Q: The target is a carbohydrate-binding protein from a Bacillota bacterium. Target sequence: MFKNGVLTPDMVSQGEPVTVEYDGLLSRCGADHIYLHYGFDGWHDSRTIPMSHRPVAGYMATVVADGSEEVNFCFKDSANNWDNNSGWNWNCKIK
The binder is an antibody Fv, numbered sequentially along each chain. Starting heavy and light chains: VH: QVQLLESGAVLARPGTSVKISCKASGFTLTDYSMHWVKQRPGQGLEWIGGNDPGKGDTMYDPKFQGRVTITADTSTSTVFMELSSLRSEDTAVYYCARRLLSLLDYWGQGTLVTVSS VL: DIQMTQSPSSLSASVGDRVTITCKASQDIINALSWYQQKPEKAPKSLIYYANRLADGVPSRFSGSGSGTDYTLTISSLQPEDFATYYCLQFGNDPWTFGGGTKVEIK

Folding the sequences together gives this model.
């Protein structure tokens, strides 16, 4: 899935790693720390983890697809500004 | 329409420096990182480094660290690569390319640098 | 640095053939791989990003697959315009590294 500065697989097998790349609004507005906020199957068991900054390449994080239907995610910075895709968020399907 | 136009071919002597330009049009330079790729005659592609003018960060392959400088002038929408202490193995075509996330999606036409003793 | 071993280094094929090119990474790059096509005297063109996604305007006869360390570019039915050199690029770790290239020649 490639939308609004985010790149992930469209679908992964349950238990497989999902790598999320971000160079969206927060990154372009100069945030110094960006976090992946993610959950499963409608935001259950949600967590927030730091993303690794990659000079000239944006931000990256890898999570395990522990849900049964989908991984849901959005992003925030250290000042609690959020990028949630104008309210739509992002997701990766789990098969 | 996205275009990347590089400066003309260069003949240089060993031990000197060269500075190549890459003029961008059809997009806002501060929205993308820009990268440089080397290709020696008859050889493959080699990533040199990149610069993100909007975020102000730069990265180089360690093999070029200390000899390469990548900069941008956002007022002219132009990116530069300067390579110093030229050697014969620096004879190559140098490409600039725009990054869109995981992809180098637009490339310049390449600049031939010839280093002769 | 991640080493990318691309194979074969060259191949000869006829129009209509199925062509398969591989890149093997020295460590897991988790689909952080793109493919490029380069014709003589020309800049590379993007084909595939994130291992298996077609870049805009790329014909559907091109496909990418693989995961972990092993990645494949496939041309399902080779066309005259596909005779070129192909490169993979990993961006999963810095510095970015290209494979050595695969020259596809007419038989």
Structures and binding outcomes here all come from computation; none has been measured in a laboratory.

Q: The first mutant pairs light G92->S with light W96->F, both in CDR-L3. In the starting design, G92 only skims target R54, and W96 lightly touches target R54 and A57. What's the verdict on the pair?

A: Favourable: binding is predicted to improve, and both mutations are carried forward. S92 now makes a backbone hydrogen bond to target R54, while F96 packs against target A57. Heavy H35 also gains a hydrogen bond to the backbone of target V56, though light D94 loses its salt bridge with R54. An aromatic ring resting on a small nonpolar alanine plausibly helps, but the two mutations can't be separated.

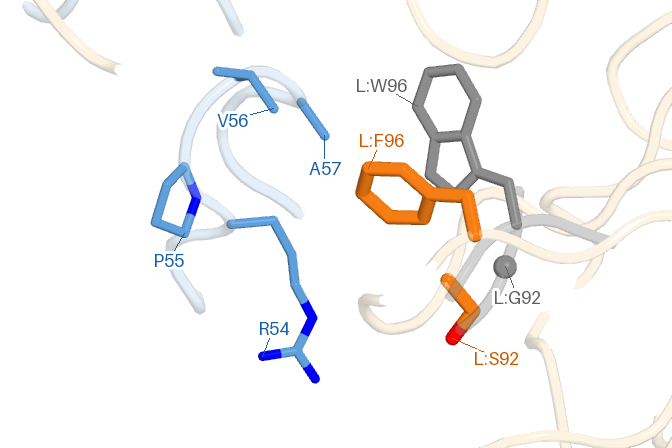
Light W96->F and G92->S near target R54, P55, V56 and A57, with old side chains in gray, new ones in orange and target residues in blue. Here and below, any dashes link polar atoms that lie close in one sampled model; the description keeps to bonds found in a majority of the models.

Q: Next come heavy M59->F and light Y49->L. Heavy M59, in CDR-H2, packs on target P55 and V56; light Y49, a framework residue, packs on target L7. What does this pair do to the binder's affinity for the target?

A: Lowers it, by a large predicted margin, so the incumbent stays. The model doesn't settle on a reliable arrangement for this mutant, so there are no new contacts to explain the drop or to say which mutation matters more.

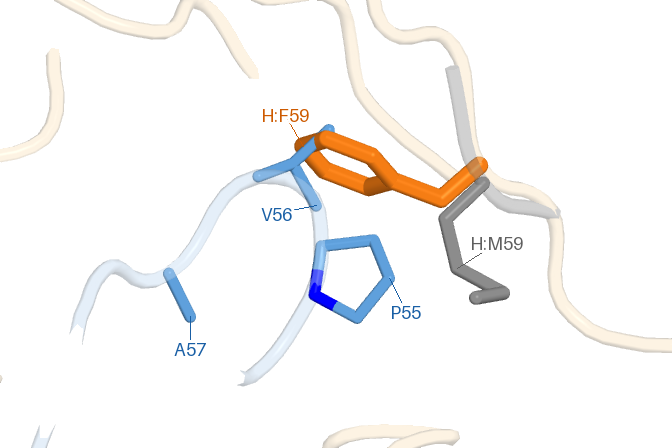
Heavy M59->F, with the variant laid onto the earlier design's pose, near target P55, V56 and A57.

Q: Light A32->L is a single mutation in CDR-L1, where the alanine just grazes target M60. Is complex formation with the target favoured or disfavoured?

A: Favoured, according to the prediction, and L32 joins the incumbent. It packs on target T19 and E21. Nearby, heavy L101 now also packs on target V6, light I30 on T19 and light Y50 on T8. The likely reason is size: leucine offers nonpolar surface that alanine lacks.

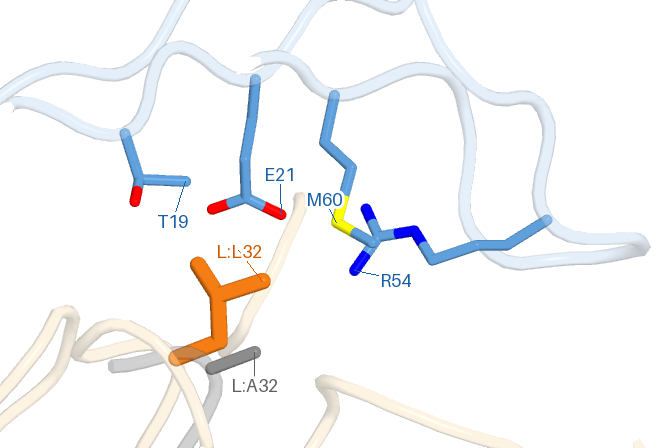
Light A32->L near target T19, E21, R54 and M60.

Q: Heavy G50->Q is also a lone mutation, in CDR-H2. The glycine has only a light touch on target V56. Does glutamine there give the target a stronger partner than the incumbent?

A: No, a much weaker one by prediction, and G50 stays. No dependable pose emerges, so the new contacts can't be read. Glutamine is bulky and polar where glycine has no side chain at all, so crowding beside V56 is a reasonable suspicion.

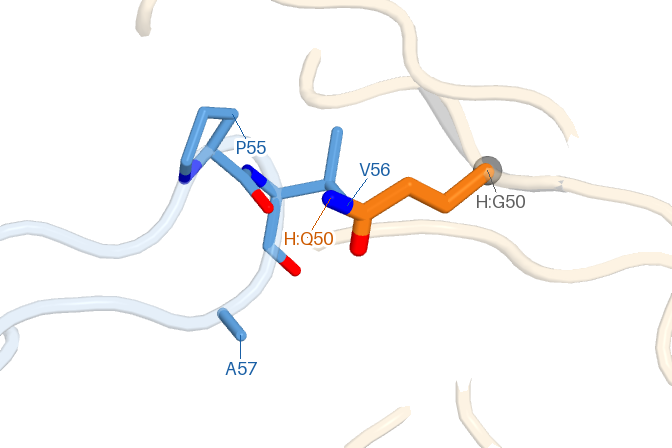
Heavy G50->Q, with the variant laid onto the earlier design's pose, near target P55, V56 and A57.

Q: Now heavy R99->Q in CDR-H3, together with light L32->V. R99 forms a salt bridge with target D23, hydrogen-bonds to the backbone of target V56 and A57, and packs on A57, with the like charges of target R28 and R54 close by. L32 packs on target T19 and E21. Does this damage the interface?

A: Yes, binding likely suffers, and the predicted loss is large. The incumbent is unchanged. The modelled complex is too uncertain to show what replaces the old contacts. Glutamine carries no charge, so it can't form the salt bridge with D23, which may be part of the cost; the smaller valine could contribute too.

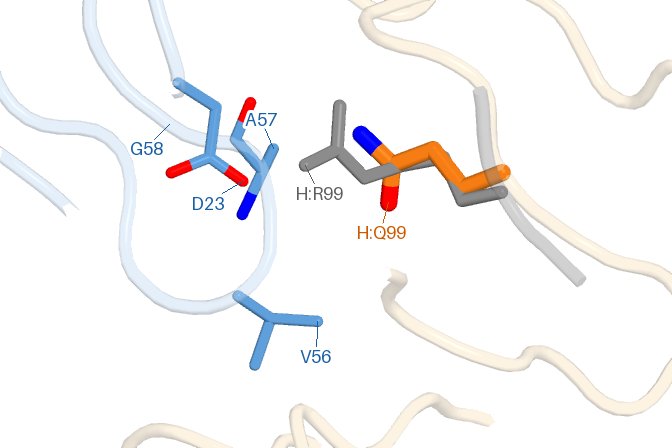
Heavy R99->Q near target D23, V56, A57 and G58.

Q: This mutant has three mutations: heavy L104->F in CDR-H3, light A51->T in CDR-L2 and light F96->W. Neither L104 nor A51 has a lasting contact with the target, while F96 packs on target A57. Does it retain less affinity than the incumbent?

A: No, it is predicted to hold more, and all three are carried forward. W96 still packs on A57, while F104 and T51 remain without steady target contacts. Some contacts even disappear: the hydrogen bonds from heavy H35 to the backbone of V56 and from heavy R99 to that of A57, and light I30's packing on T19. The contacts therefore don't explain the gain, and no single mutation can be credited.

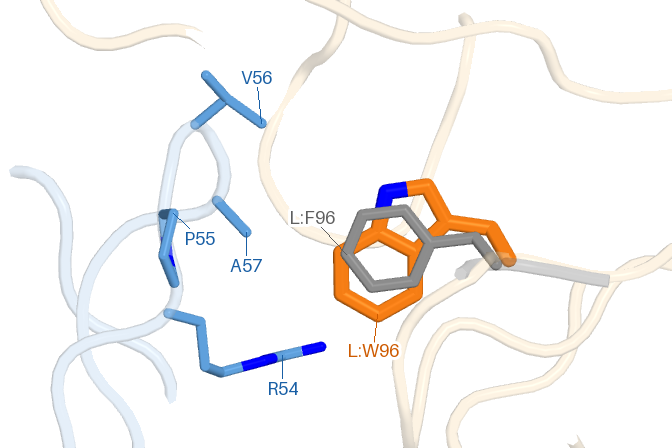
Light F96->W near target R54, P55, V56 and A57.

Q: What's the verdict on light N31->K with light R53->Y? N31, in CDR-L1, has no steady target contact. R53, in CDR-L2, forms a salt bridge with target D10 and hydrogen-bonds to the backbone of target T8.

A: Favourable, with better predicted binding; both are kept. Y53 gives up the salt bridge but packs on target M1 and P9 and hydrogen-bonds to the backbone of D10. K31 still makes no steady contact. An aromatic side chain probably suits nonpolar M1 and P9, though the pair was tested only together.

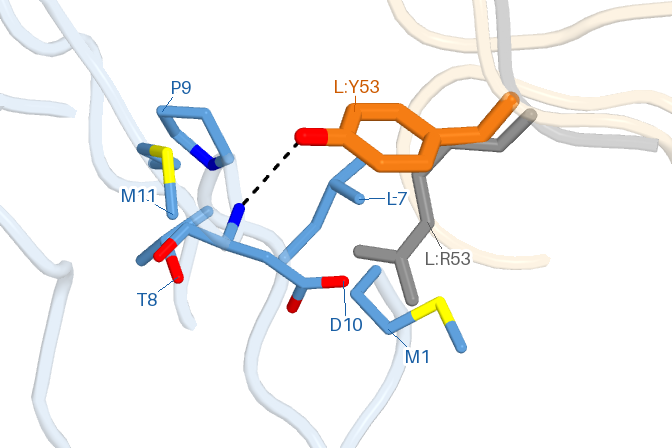
Light R53->Y near target M1, L7, T8, P9, D10 and M11.

Q: Heavy G50->Q returns, now on the updated incumbent. G50 still only brushes target V56. What does the mutation do to affinity in this background?

A: It lowers it, again with a large predicted loss, and glycine stays. Q50 finds no steady contact with the target. Heavy S33 loses both its packing on V56 and its hydrogen bond to that residue's backbone, and heavy H35 stops packing there. Light L32 gains packing on target M60. The added bulk probably disturbs the neighbours that hold V56.

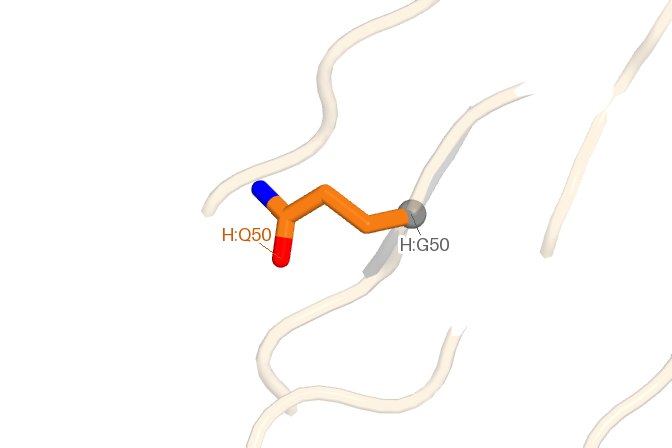
Heavy G50->Q, with the old binder laid onto the new pose and no target residue close enough to be drawn.

Q: Heavy S33->N, in CDR-H1, comes with light F91->I, in CDR-L3. S33 packs on target V56 and hydrogen-bonds to its backbone; F91 makes a backbone hydrogen bond to target R54. Is complex formation favoured or disfavoured?

A: Strongly disfavoured in the prediction, so neither is adopted. Yet N33 and I91 keep those same contacts. Around them, heavy D31 loses its backbone hydrogen bond to target R28, D52 its packing on V56, and D57 its hydrogen bond to the V56 backbone. Heavy H35 gains a hydrogen bond to that backbone, and light L32 and Y53 gain packing on M60 and D10. These mixed changes don't clearly account for so large a drop.

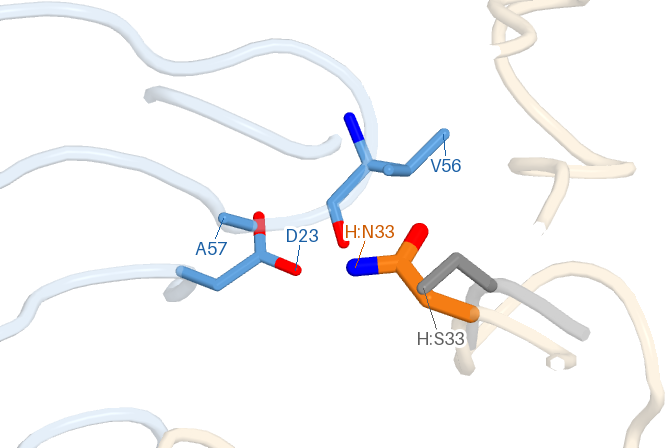
Heavy S33->N near target D23, V56 and A57.

Q: Does heavy D57->I with light F91->W give the target a stronger partner than the incumbent? D57, in CDR-H2, packs on target P55 and V56 and hydrogen-bonds to the V56 backbone. F91 has its backbone hydrogen bond to R54.

A: No, a weaker one is expected, and the incumbent stands. I57 packs only on V56, while W91 keeps the backbone bond. Heavy S33 also loses its contacts with V56. Heavy R99 gains a hydrogen bond to the backbone of P55, and light D94 and W96 pack on P55, but this doesn't rescue the mutant. Isoleucine's nonpolar side chain can't replace aspartate's hydrogen bond, a likely part of the loss.

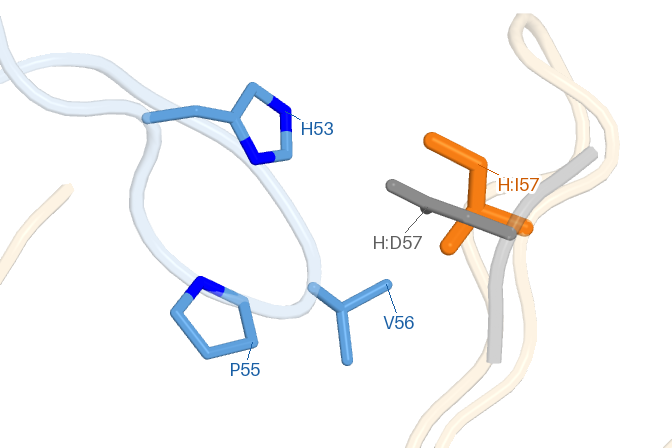
Heavy D57->I near target H53, P55 and V56.

Q: Heavy N51->R and heavy D57->R both put arginine into CDR-H2. N51 barely meets target V56; D57 has the contacts just described. Does the pair damage the interface?

A: Yes, binding likely suffers badly in the model, and neither mutation is kept. With no trustworthy pose, the new contacts are unknown. Two large, positively charged side chains, one replacing a negative aspartate, may simply fit poorly here, but the pair hides their separate effects.

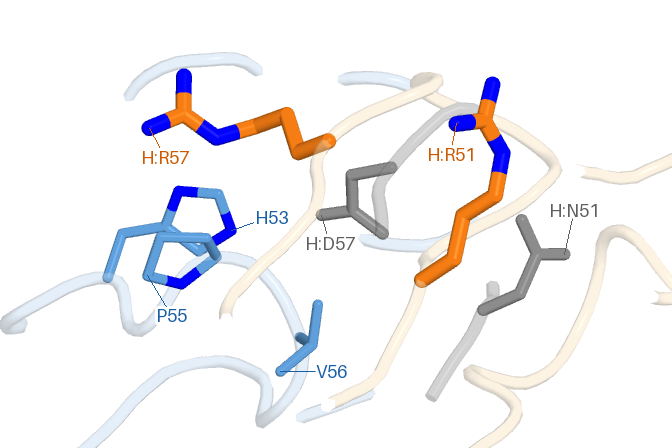
Heavy D57->R and N51->R near target H53, P55 and V56.

Q: Heavy Y32->S is a single mutation in CDR-H1, where the tyrosine lightly touches target R28. Does this mutant retain less affinity than the incumbent?

A: No, it is predicted to retain about the same, so Y32 stays. S32 touches R28 just as lightly. Heavy H35 gains a hydrogen bond to the V56 backbone and light Y53 packs on D10, while light I30 loses its backbone hydrogen bond to T19 and light Y50 its packing there. Tyrosine's size seems to earn little at this spot.

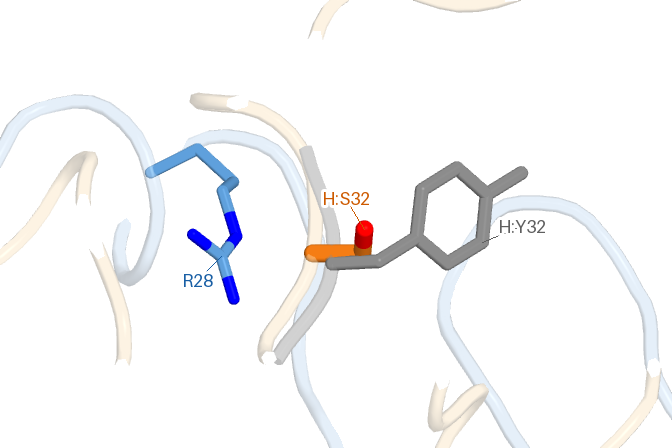
Heavy Y32->S near target R28.

Q: What's the verdict on heavy S33->P, heavy K55->T and light Y53->R together? S33 packs on target V56 and bonds to its backbone. K55, in CDR-H2, forms a salt bridge with target D23, hydrogen-bonds to and packs on S27, and sits near the like charge of R28. Y53 packs on M1 and P9 and bonds to the backbone of D10.

A: Unfavourable, with weaker predicted binding; all three are dropped. P33 keeps only the packing, T55 merely grazes S27 and R28, and R53 trades its contacts for a salt bridge with D10. Light K31 gains a salt bridge with target E16, without offsetting the loss. Uncharged threonine can't pair with D23, a plausible contributor among three changes.

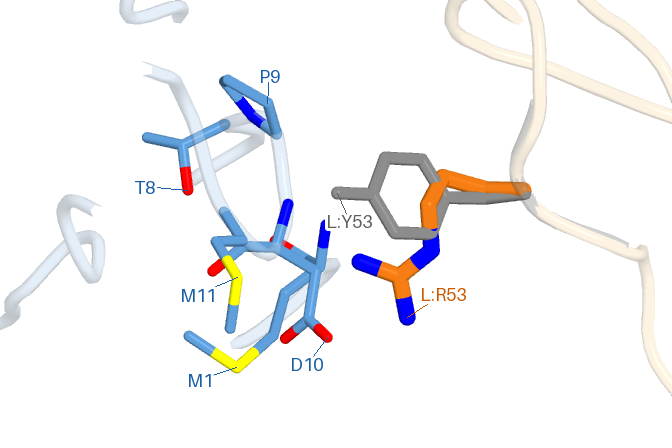
Light Y53->R near target M1, T8, P9, D10 and M11.

Q: Heavy K55->T reappears with light W96->F. K55 has the same contacts as before, and W96 packs on target A57. What does this do to affinity?

A: Lowers it, in the prediction, and the incumbent keeps K55 and W96. T55 again only grazes S27 and R28, while F96 still packs on A57. Heavy R99 picks up a salt bridge with D23, but heavy L101 loses packing on target Y22 and D57 its bond to the V56 backbone. The lost lysine charge is the likelier culprit, though the pair doesn't prove it.

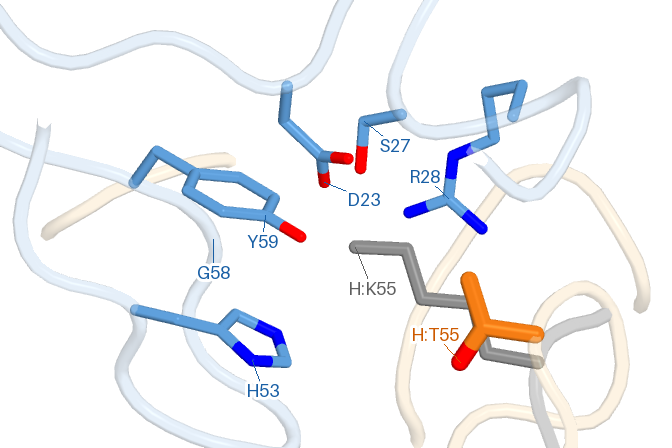
Heavy K55->T near target D23, S27, R28, H53, G58 and Y59.

Q: Light L32->W stands alone. L32 packs on target T19 and E21. Is complex formation favoured or disfavoured?

A: Disfavoured, by a wide predicted margin, so leucine remains. W32 packs on T19 and E21 and adds M60, but heavy L101 loses its packing on Y22 and light I30 its backbone bond to T19. Tryptophan is probably too large here, gaining a contact while unsettling its neighbours.

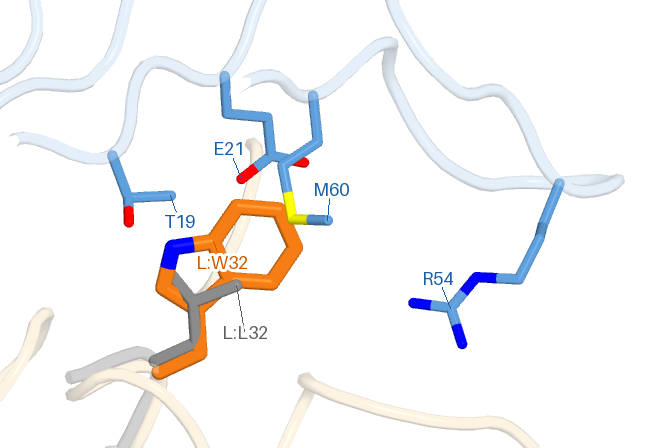
Light L32->W near target T19, E21, R54 and M60.

Q: Which design ends up best, and how does it differ from the start?

A: The best is the incumbent carrying heavy L104->F and light N31->K, A32->L, A51->T, R53->Y and G92->S; light 96 is tryptophan again, as at the start. It is predicted to bind far better than the starting design. Final heavy and light chains: VH: QVQLLESGAVLARPGTSVKISCKASGFTLTDYSMHWVKQRPGQGLEWIGGNDPGKGDTMYDPKFQGRVTITADTSTSTVFMELSSLRSEDTAVYYCARRLLSLFDYWGQGTLVTVSS VL: DIQMTQSPSSLSASVGDRVTITCKASQDIIKLLSWYQQKPEKAPKSLIYYTNYLADGVPSRFSGSGSGTDYTLTISSLQPEDFATYYCLQFSNDPWTFGGGTKVEIK

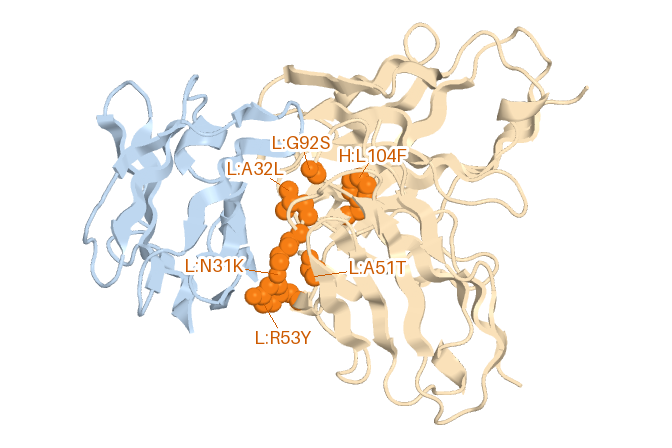
The whole final complex, with the target in pale blue, the binder in pale orange and side chains that differ from the start as orange spheres.

Q: So what does this target want from a binder?

A: The predictions favour a compact heavy-chain surface around target V56. Position 50 should stay glycine, since glutamine fails there in two backgrounds. Serine at 33 and aspartate at 57 supply small or polar side chains that bond to the V56 backbone; every replacement tried loses, though always in company.

Charge matters beside it. The predictions favour a positive side chain at heavy 55, facing D23, and probably at heavy 99, whose only replacement was tested alongside another mutation.

On the light chain, position 32 wants a mid-sized nonpolar residue: leucine beats alanine and tryptophan in single swaps, while valine fails only in a pair. Position 53 appears to prefer tyrosine, against M1 and P9, over arginine. Position 96 should be aromatic to cover A57, but whether phenylalanine or tryptophan is better remains unresolved.

Avoid bulk at heavy 50, arginines at heavy 51 and 57 together, and trading away the lysine at heavy 55. Heavy 32 looks tolerant. And a preserved contact is no guarantee: some mutants keep theirs and are still predicted to bind worse.